# Changing a minibinder for an M10 metallopeptidase

The starting design is an 83-residue minibinder against a peptidase M10 metallopeptidase domain-containing protein from Actinoplanes sp. OR16. All structures and binding outcomes here come from computation, not experiment.

Starting binder: QNVYDLILRSKSGRIFTVYIDKLGYVMTVKVGKNIYILDPPKDEKDDSLERYLNVLRGFLKMFYGEDLSFSELLERVFFIPRR

Target: MPCQTDNADVYWYADLNDPGELESDDLAALRSMLTNEYSPTDLAIHYDSTPVFDGAAETDIIFQEAEAALPLPSNDLWGIMWCNGQAAAAYECDQAYVRIKSPDGFRVYGGSVACHETGHAVGLVHGDDAYPQVYIDSSALGCMTSGSNFPPGLSGNNAYFINQTYS

Predicted structure:
């Protein structure tokens, strides 16, 4: 069940108010990751200084920092991505949320968890649904790996599929 | 068996459609218009289906207020056969 934002012009916002506010160092790591890894793809990455959480012009991706008042579902998870409503096609999101364990998920591993969860928001997958079908430790997965390493960026394969989706 | 599809009807009557790829370390949960991607990292000590079902329990509690014991979860889950 893959999902993806419905727009190649990806407007993103870092939640700056509680609960879920990103600390300044985490925000800096997130911005650096998006600039270095996602901006070179066919996606056009835009920070949304006037975020819209509901309605027709919804901000495409909202990033949050997990905390006691806004937790992740399990201590095992480093992050979660979800579609907050479907667009016209069943696999398209009107708006995605990305919530990530602080601070390890943002700055300690070079933004790799943010890279991973953003990848889910733009149609990247791993496991049995991947194309080509690869598992966990393949270099083709880039930051989409679920292995014991934390690659900080997109692979050539990741960028290829983003560009196929959003060309 | 490494890939599972299941349907869960919670105590409040919500219907959750769940996809688990154990060796891919990913679980997808659909409920209403929302699709959640839950991907616990590789853990050589615990890559069982039970691990994923416990993540599902935590998800139900945290996101939907559905507090189920493991046995209650199992009573409410229907595994869909795969071909």
């Amino acid at each position: 069940m893959p999902c993806q934002t419905d727009n190649a012009d990806v407007y993103w916002y870092a939640d700056l108010n509680d609960p879920g506010e990103l600390e300044s160092d985490d925000l800096a790591a997130l911005r650096s990751m998006l600039t270095n890894e996602y901006s070179p793809t066919d996606l056009a990455i835009h920070y949304d200084s006037t975020p819209v959480f509901d309605g027709a012009a919804e901000t495409d991706i909202i990033f949050q920092e997990a905390e006691a008042a806004l937790p992740l579902p399990s201590n095992d998870l480093w992050g979660i991505m979800w579609c907050n409503g479907q667009a016209a096609a069943a696999y398209e999101c009107d708006q995605a949320y990305v919530r990530i364990k602080s601070p390890d998920g943002f700055r300690v591993y070079g933004g790799s968890v943010a890279c991973h969860e953003t990848g889910h928001a733009v149609g990247l997958v791993h496991g049995d649904d991947a194309y080509p079908q690869v598992y966990i430790d393949s270099s083709a997965l880039g930051c989409m790996t679920s292995g014991s390493n934390f690659p900080p960026g997109l692979s050539g394969n990741n960028a290829y599929f983003i560009n196929q989706t959003y060309s | 068996q490494n890939v599972y599809d299941l349907i869960l009807r919670s105590k409040s009557g919500r219907i959750f459609t769940v996809y688990i790829d154990k060796l891919g370390y990913v679980m997808t949960v659909k409920v209403g218009k929302n699709i959640y991607i839950l991907d616990p990292p590789k853990d050589e000590k615990d890559d069982s289906l039970e691990r994923y079902l416990n993540v599902l329990r935590g998800f139900l509690k945290m996101f939907y207020g559905e507090d189920l014991s493991f046995s209650e979860l199992l009573e409410r889950v229907f595994f869909i056969p795969r071909r």

The binder's fourth strand pairs with the target strand carrying Met81 and Cys83, and binder Asp39 hydrogen-bonds to target His116, His120 and His126. The binder's helix rests on the target loop around Pro73, while its loop around Gly24 lies beside target His126.

Each trial alters the baseline, the best binder so far.

## Trial 1: D21E and I35V

Do D21E and I35V strengthen binding? No, predicted binding gets far weaker.

On the binder's second strand, Glu21 trades aspartate's hydrogen bond to the backbone of target Asp128 for one to His126, and its charge now lies near Asp129 as well as Asp128. On the fourth strand, the smaller Val35 keeps its backbone bond to target Cys83 but leaves Cys3. Repulsion, lost packing or both may be responsible.

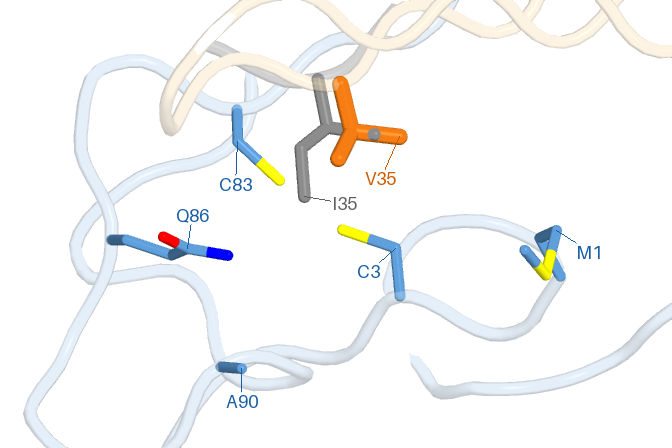
I35V near target Cys3 and Cys83, with the old side chain gray, the new one orange and target residues blue. Here and below, any dashes link polar atoms that lie close in one sampled model; the text counts only contacts that most of the models share.

## Trial 2: Y36T and L38F

How would you describe the impact of Y36T and L38F? Strongly negative, by prediction.

Both lie on the binder's fourth strand. Thr36 still meets target Trp82, and Phe38 adds target Pro73 and Leu77 to leucine's contact with Ile80. However, binder Asp21, Asn34 and Ile35 lose contacts. Redistributing bulk may unsettle the strand, though neither change is tested alone.

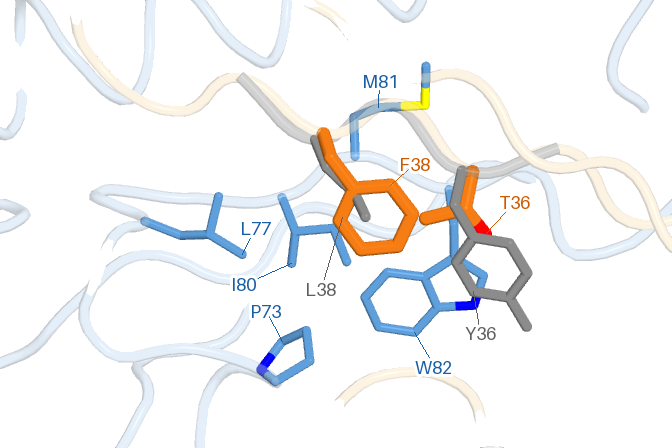
Y36T and L38F near target Pro73, Leu77, Ile80 and Trp82.

## Trial 3: K30R and N34R

Would you expect K30R and N34R to destabilise the complex? No, predicted stability stays about the same.

Position 30, on the binder's third strand, only grazes the target with either residue. On the fourth, Arg34 replaces a hydrogen bond to the backbone of target Gly85 with one to Asn84, perhaps an even exchange.

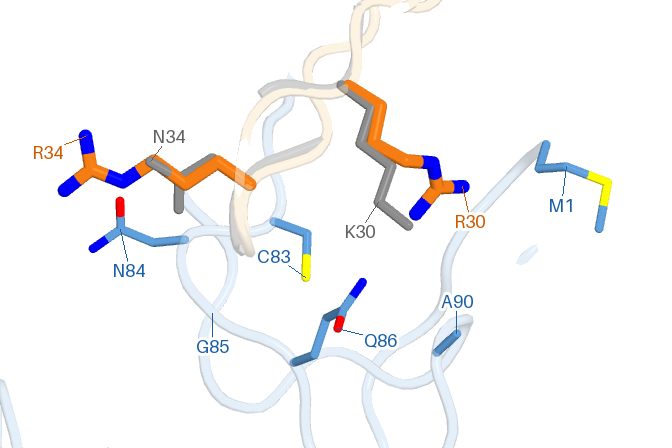
K30R and N34R near target Met1, Asn84 and Gly85.

## Trial 4: P41I

Does P41I help, hurt or make no difference? It helps predicted binding and joins the baseline.

Binder Pro41, in the loop after the fourth strand, hardly reaches the target. Ile41 forms a backbone hydrogen bond with target Asp76 and nestles against Asp76, Leu77, Trp78 and Lys101. Isoleucine offers the backbone NH that proline lacks, plus a branched hydrophobic side chain. These gains apparently outweigh losses such as binder Lys42's salt bridge to target Asp137.

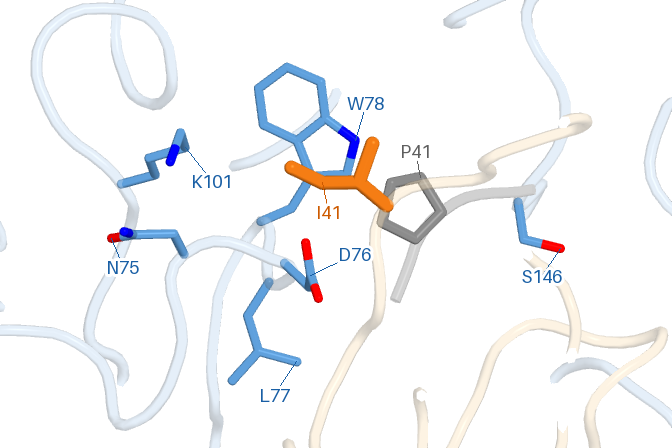
P41I among target Asp76, Leu77, Trp78 and Lys101.

## Trial 5: L23A and G24S

Weaker or stronger: the binder with L23A and G24S? Weaker, the prediction says.

In this binder loop, position 23 merely brushes target Ile136 before and after. Ser24 keeps glycine's backbone bonds to target His126 and Ser146 and also leans on His126. The contacts do not explain the decline.

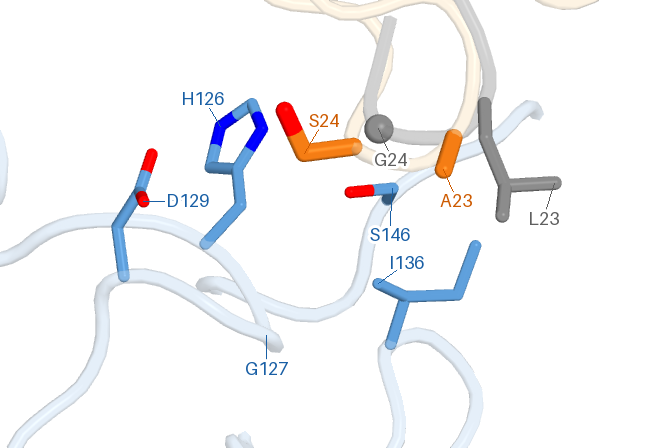
L23A and G24S near target His126, Ile136 and Ser146.

## Trial 6: F63D

Does F63D damage binding? It does; predicted binding suffers.

Phe63, on the binder's helix, sits against target Pro73, Ile80 and Trp82. Asp63 only skims Pro73 and Ile80. A short, charged side chain is probably a poor substitute for a ring on this hydrophobic patch.

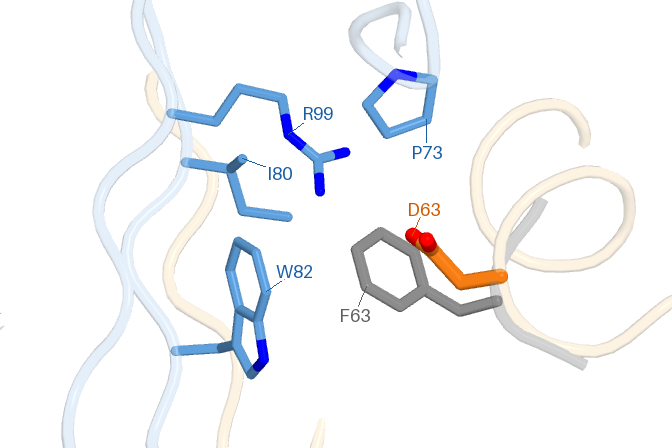
F63D beside target Pro73, Ile80 and Trp82.

## Trial 7: D21E and N34L

Do D21E and N34L strengthen binding? No, modelled binding drops sharply.

Binder Glu21 loses the hydrogen bond to target Asp128 and finds no stable partner. Binder Leu34 cannot make asparagine's side-chain bond to target Gly85. D21E has now appeared in two large declines, which makes it a suspect, but it is never isolated.

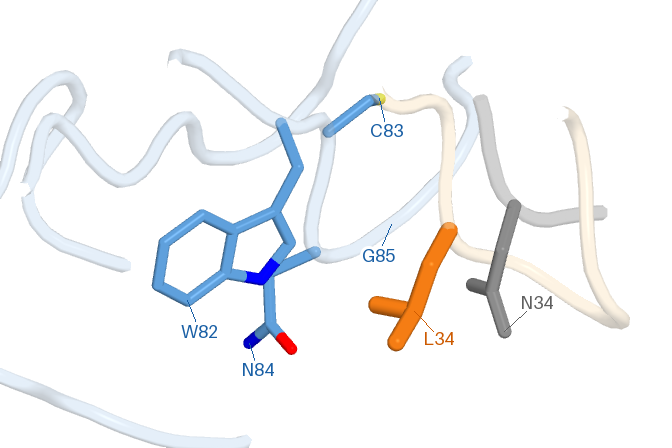
N34L near target Trp82, Cys83 and Gly85.

## Trial 8: G24Q and P40I

What is the likely impact of G24Q and P40I? Positive: predicted binding improves, and both join the baseline.

Binder Gln24 keeps its backbone bonds, lies along target His126, Asp128 and Ile136, and hydrogen-bonds to the backbone of Gly127 and Asp128. Its long, polar side chain reaches surface that glycine cannot. Ile40, on the binder's fourth strand, touches target Leu77 as proline does. The new contacts cluster at position 24, but the gain belongs to the pair.

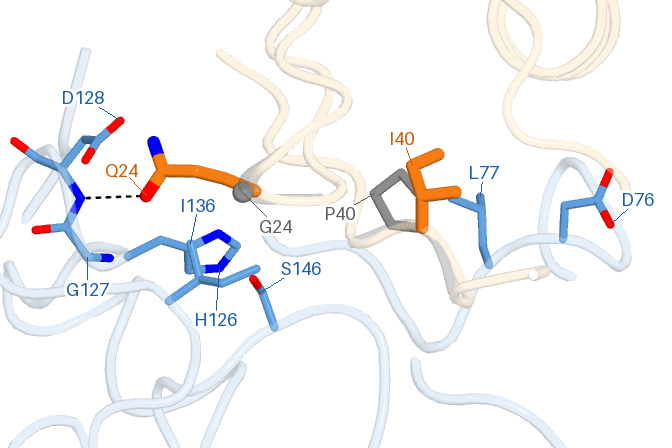
G24Q near target His126, Gly127 and Asp128, and P40I near Leu77.

## Trial 9: K30I

Would you expect K30I to destabilise the complex? No, computed stability hardly moves.

Binder Lys30 has only a glancing contact with target Met1, and Ile30 has no lasting one. The position seems too peripheral for its charge to matter.

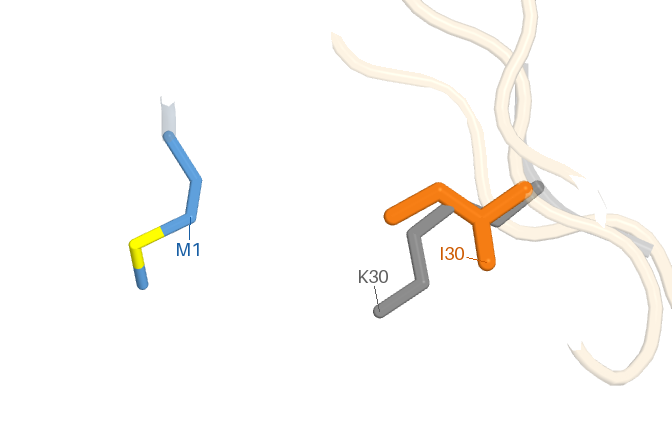
K30I near target Met1.

## Trial 10: Q24F and N34F

How do Q24F and N34F rate: helpful, harmful or neutral? Neutral, as predicted.

Binder Phe24 gives up glutamine's side-chain hydrogen bonds but spreads onto target Gly127 and Tyr135. Binder Phe34 rests on target Asn84, whereas Asn34 in this baseline only brushes Cys83. Extra packing may offset the lost bonds.

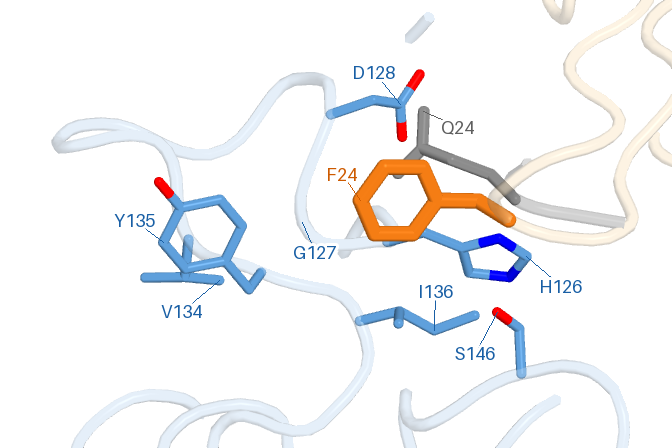
Q24F near target His126, Gly127, Asp128, Tyr135 and Ile136.

## Trial 11: L38M

Weaker or stronger: the binder with L38M? Neither, according to the prediction.

Binder Met38 touches target Leu77 and Ile80 just as leucine does. A flexible hydrophobic side chain of similar size appears to serve equally well.

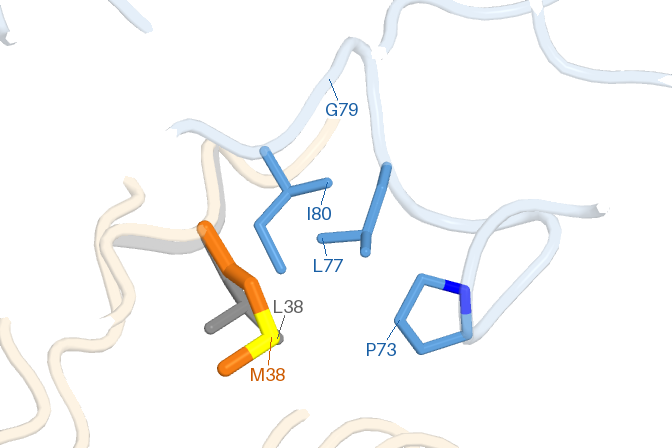
L38M beside target Leu77 and Ile80.

## Trial 12: Q24E

Does Q24E damage binding? It doesn't; predicted binding holds about steady.

Binder Glu24 retains glutamine's contacts, including the bonds to the backbone of target Gly127 and Asp128. Its similar shape may matter more than the negative charge it places near Asp128.

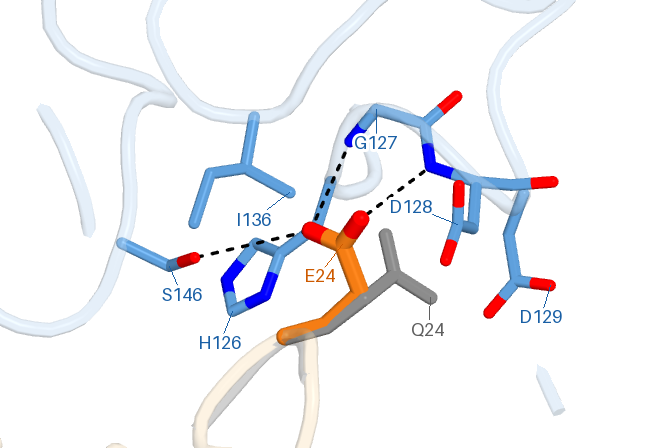
Q24E near target His126, Gly127 and Asp128.

## Trial 13: Y25L and I37A

Do Y25L and I37A strengthen binding? No, predicted binding gets weaker.

On the binder's third strand, Leu25 touches target Ser146 in place of Ile136 and Gly147. On the fourth, Ala37 keeps its backbone bond to target Met81 and its contact with His120, but no longer nestles against Met81. Both side chains shrink, and either loss of packing could contribute.

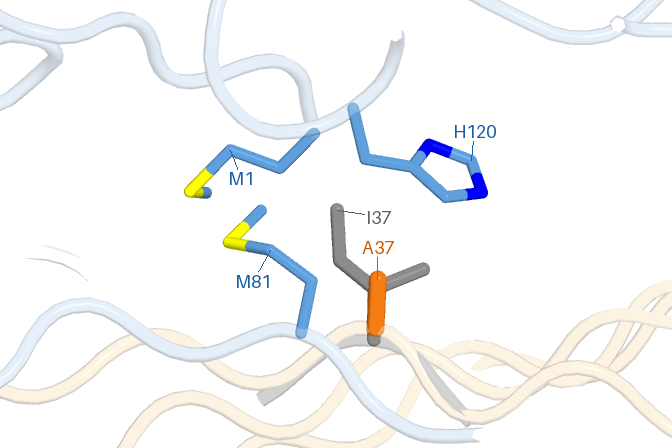
I37A near target Met81 and His120.

## Trial 14: Q24H and I40F

How would you describe the impact of Q24H and I40F? Negligible, in the prediction.

Binder His24 hydrogen-bonds to target Asp128, replacing glutamine's bonds to the backbone there and at Gly127. Binder Phe40 meets target Leu77 as isoleucine does, so the larger ring finds no new partner.

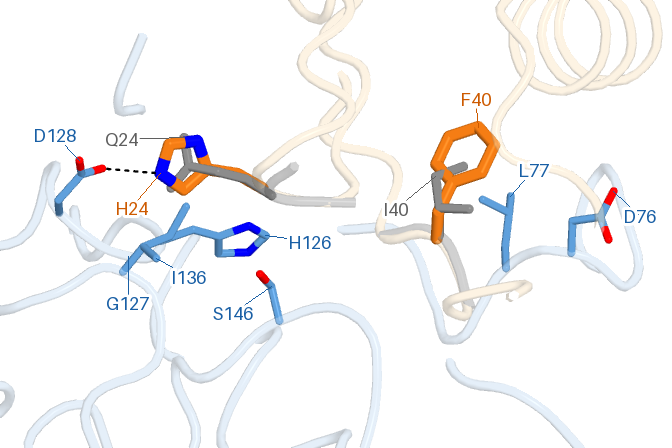
Q24H near target His126 and Asp128, and I40F near Leu77.

## Trial 15: D39A and R51K

Would you expect D39A and R51K to destabilise the complex? Yes, it is predicted to be far less stable.

Binder Ala39 keeps its backbone bonds to target Trp78 and Gly79 but loses aspartate's hydrogen bonds to His116, His120 and His126. These histidines belong to the family's well-known zinc-binding motif. On the binder's helix, Lys51 still touches target Asp76 but lacks arginine's salt bridge. Losing the histidine bonds plausibly costs more, though the changes are not separated.

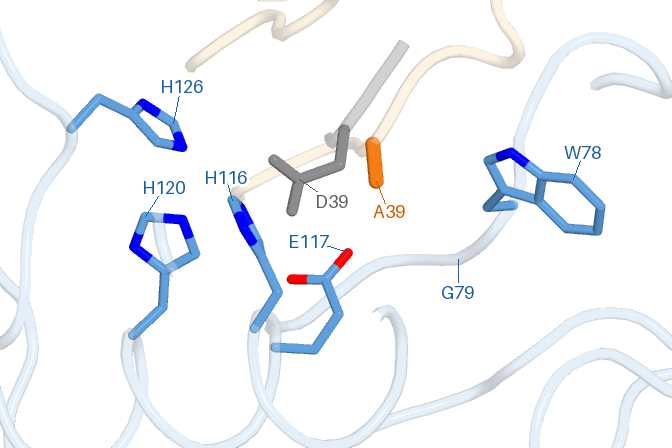
D39A near target His116, Glu117, His120 and His126.

## What this target wants from a binder

The best design comes from trial 8 and carries G24Q, P40I and P41I. Its predicted binding is far better than the starting design's, and its interface is modelled with confidence.

Final binder: QNVYDLILRSKSGRIFTVYIDKLQYVMTVKVGKNIYILDIIKDEKDDSLERYLNVLRGFLKMFYGEDLSFSELLERVFFIPRR

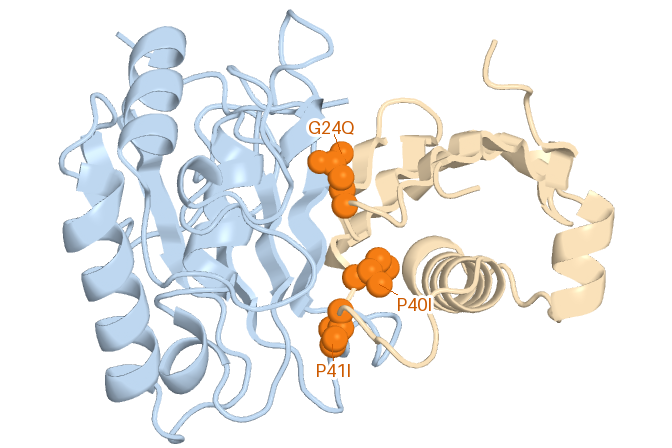
The final complex, with the target pale blue, the binder pale orange and side chains that differ from the start as orange spheres.

The predictions favor a binder strand that pairs with the target's backbone from Trp78 to Cys83, with hydrophobic side chains at binder positions 35, 37 and 38 and Asp39 facing the target histidines. Single changes give the clearest lessons: isoleucine is favored over proline at 41, phenylalanine over aspartate at 63, and leucine or methionine suits 38.

At binder position 24, designs with glutamine, glutamate, histidine or phenylalanine fare alike, all reaching along target His126 and Ile136. Position 40 accepts isoleucine or phenylalanine against target Leu77, and position 30 tolerates varied chemistry.

On the less certain evidence of paired changes, the predictions favor keeping binder Asp21, Tyr25, Tyr36 and Arg51. They argue against lengthening Asp21 beside the target's acidic Asp128 and Asp129, trimming the strand's hydrophobic side chains, or removing the carboxylate at binder position 39.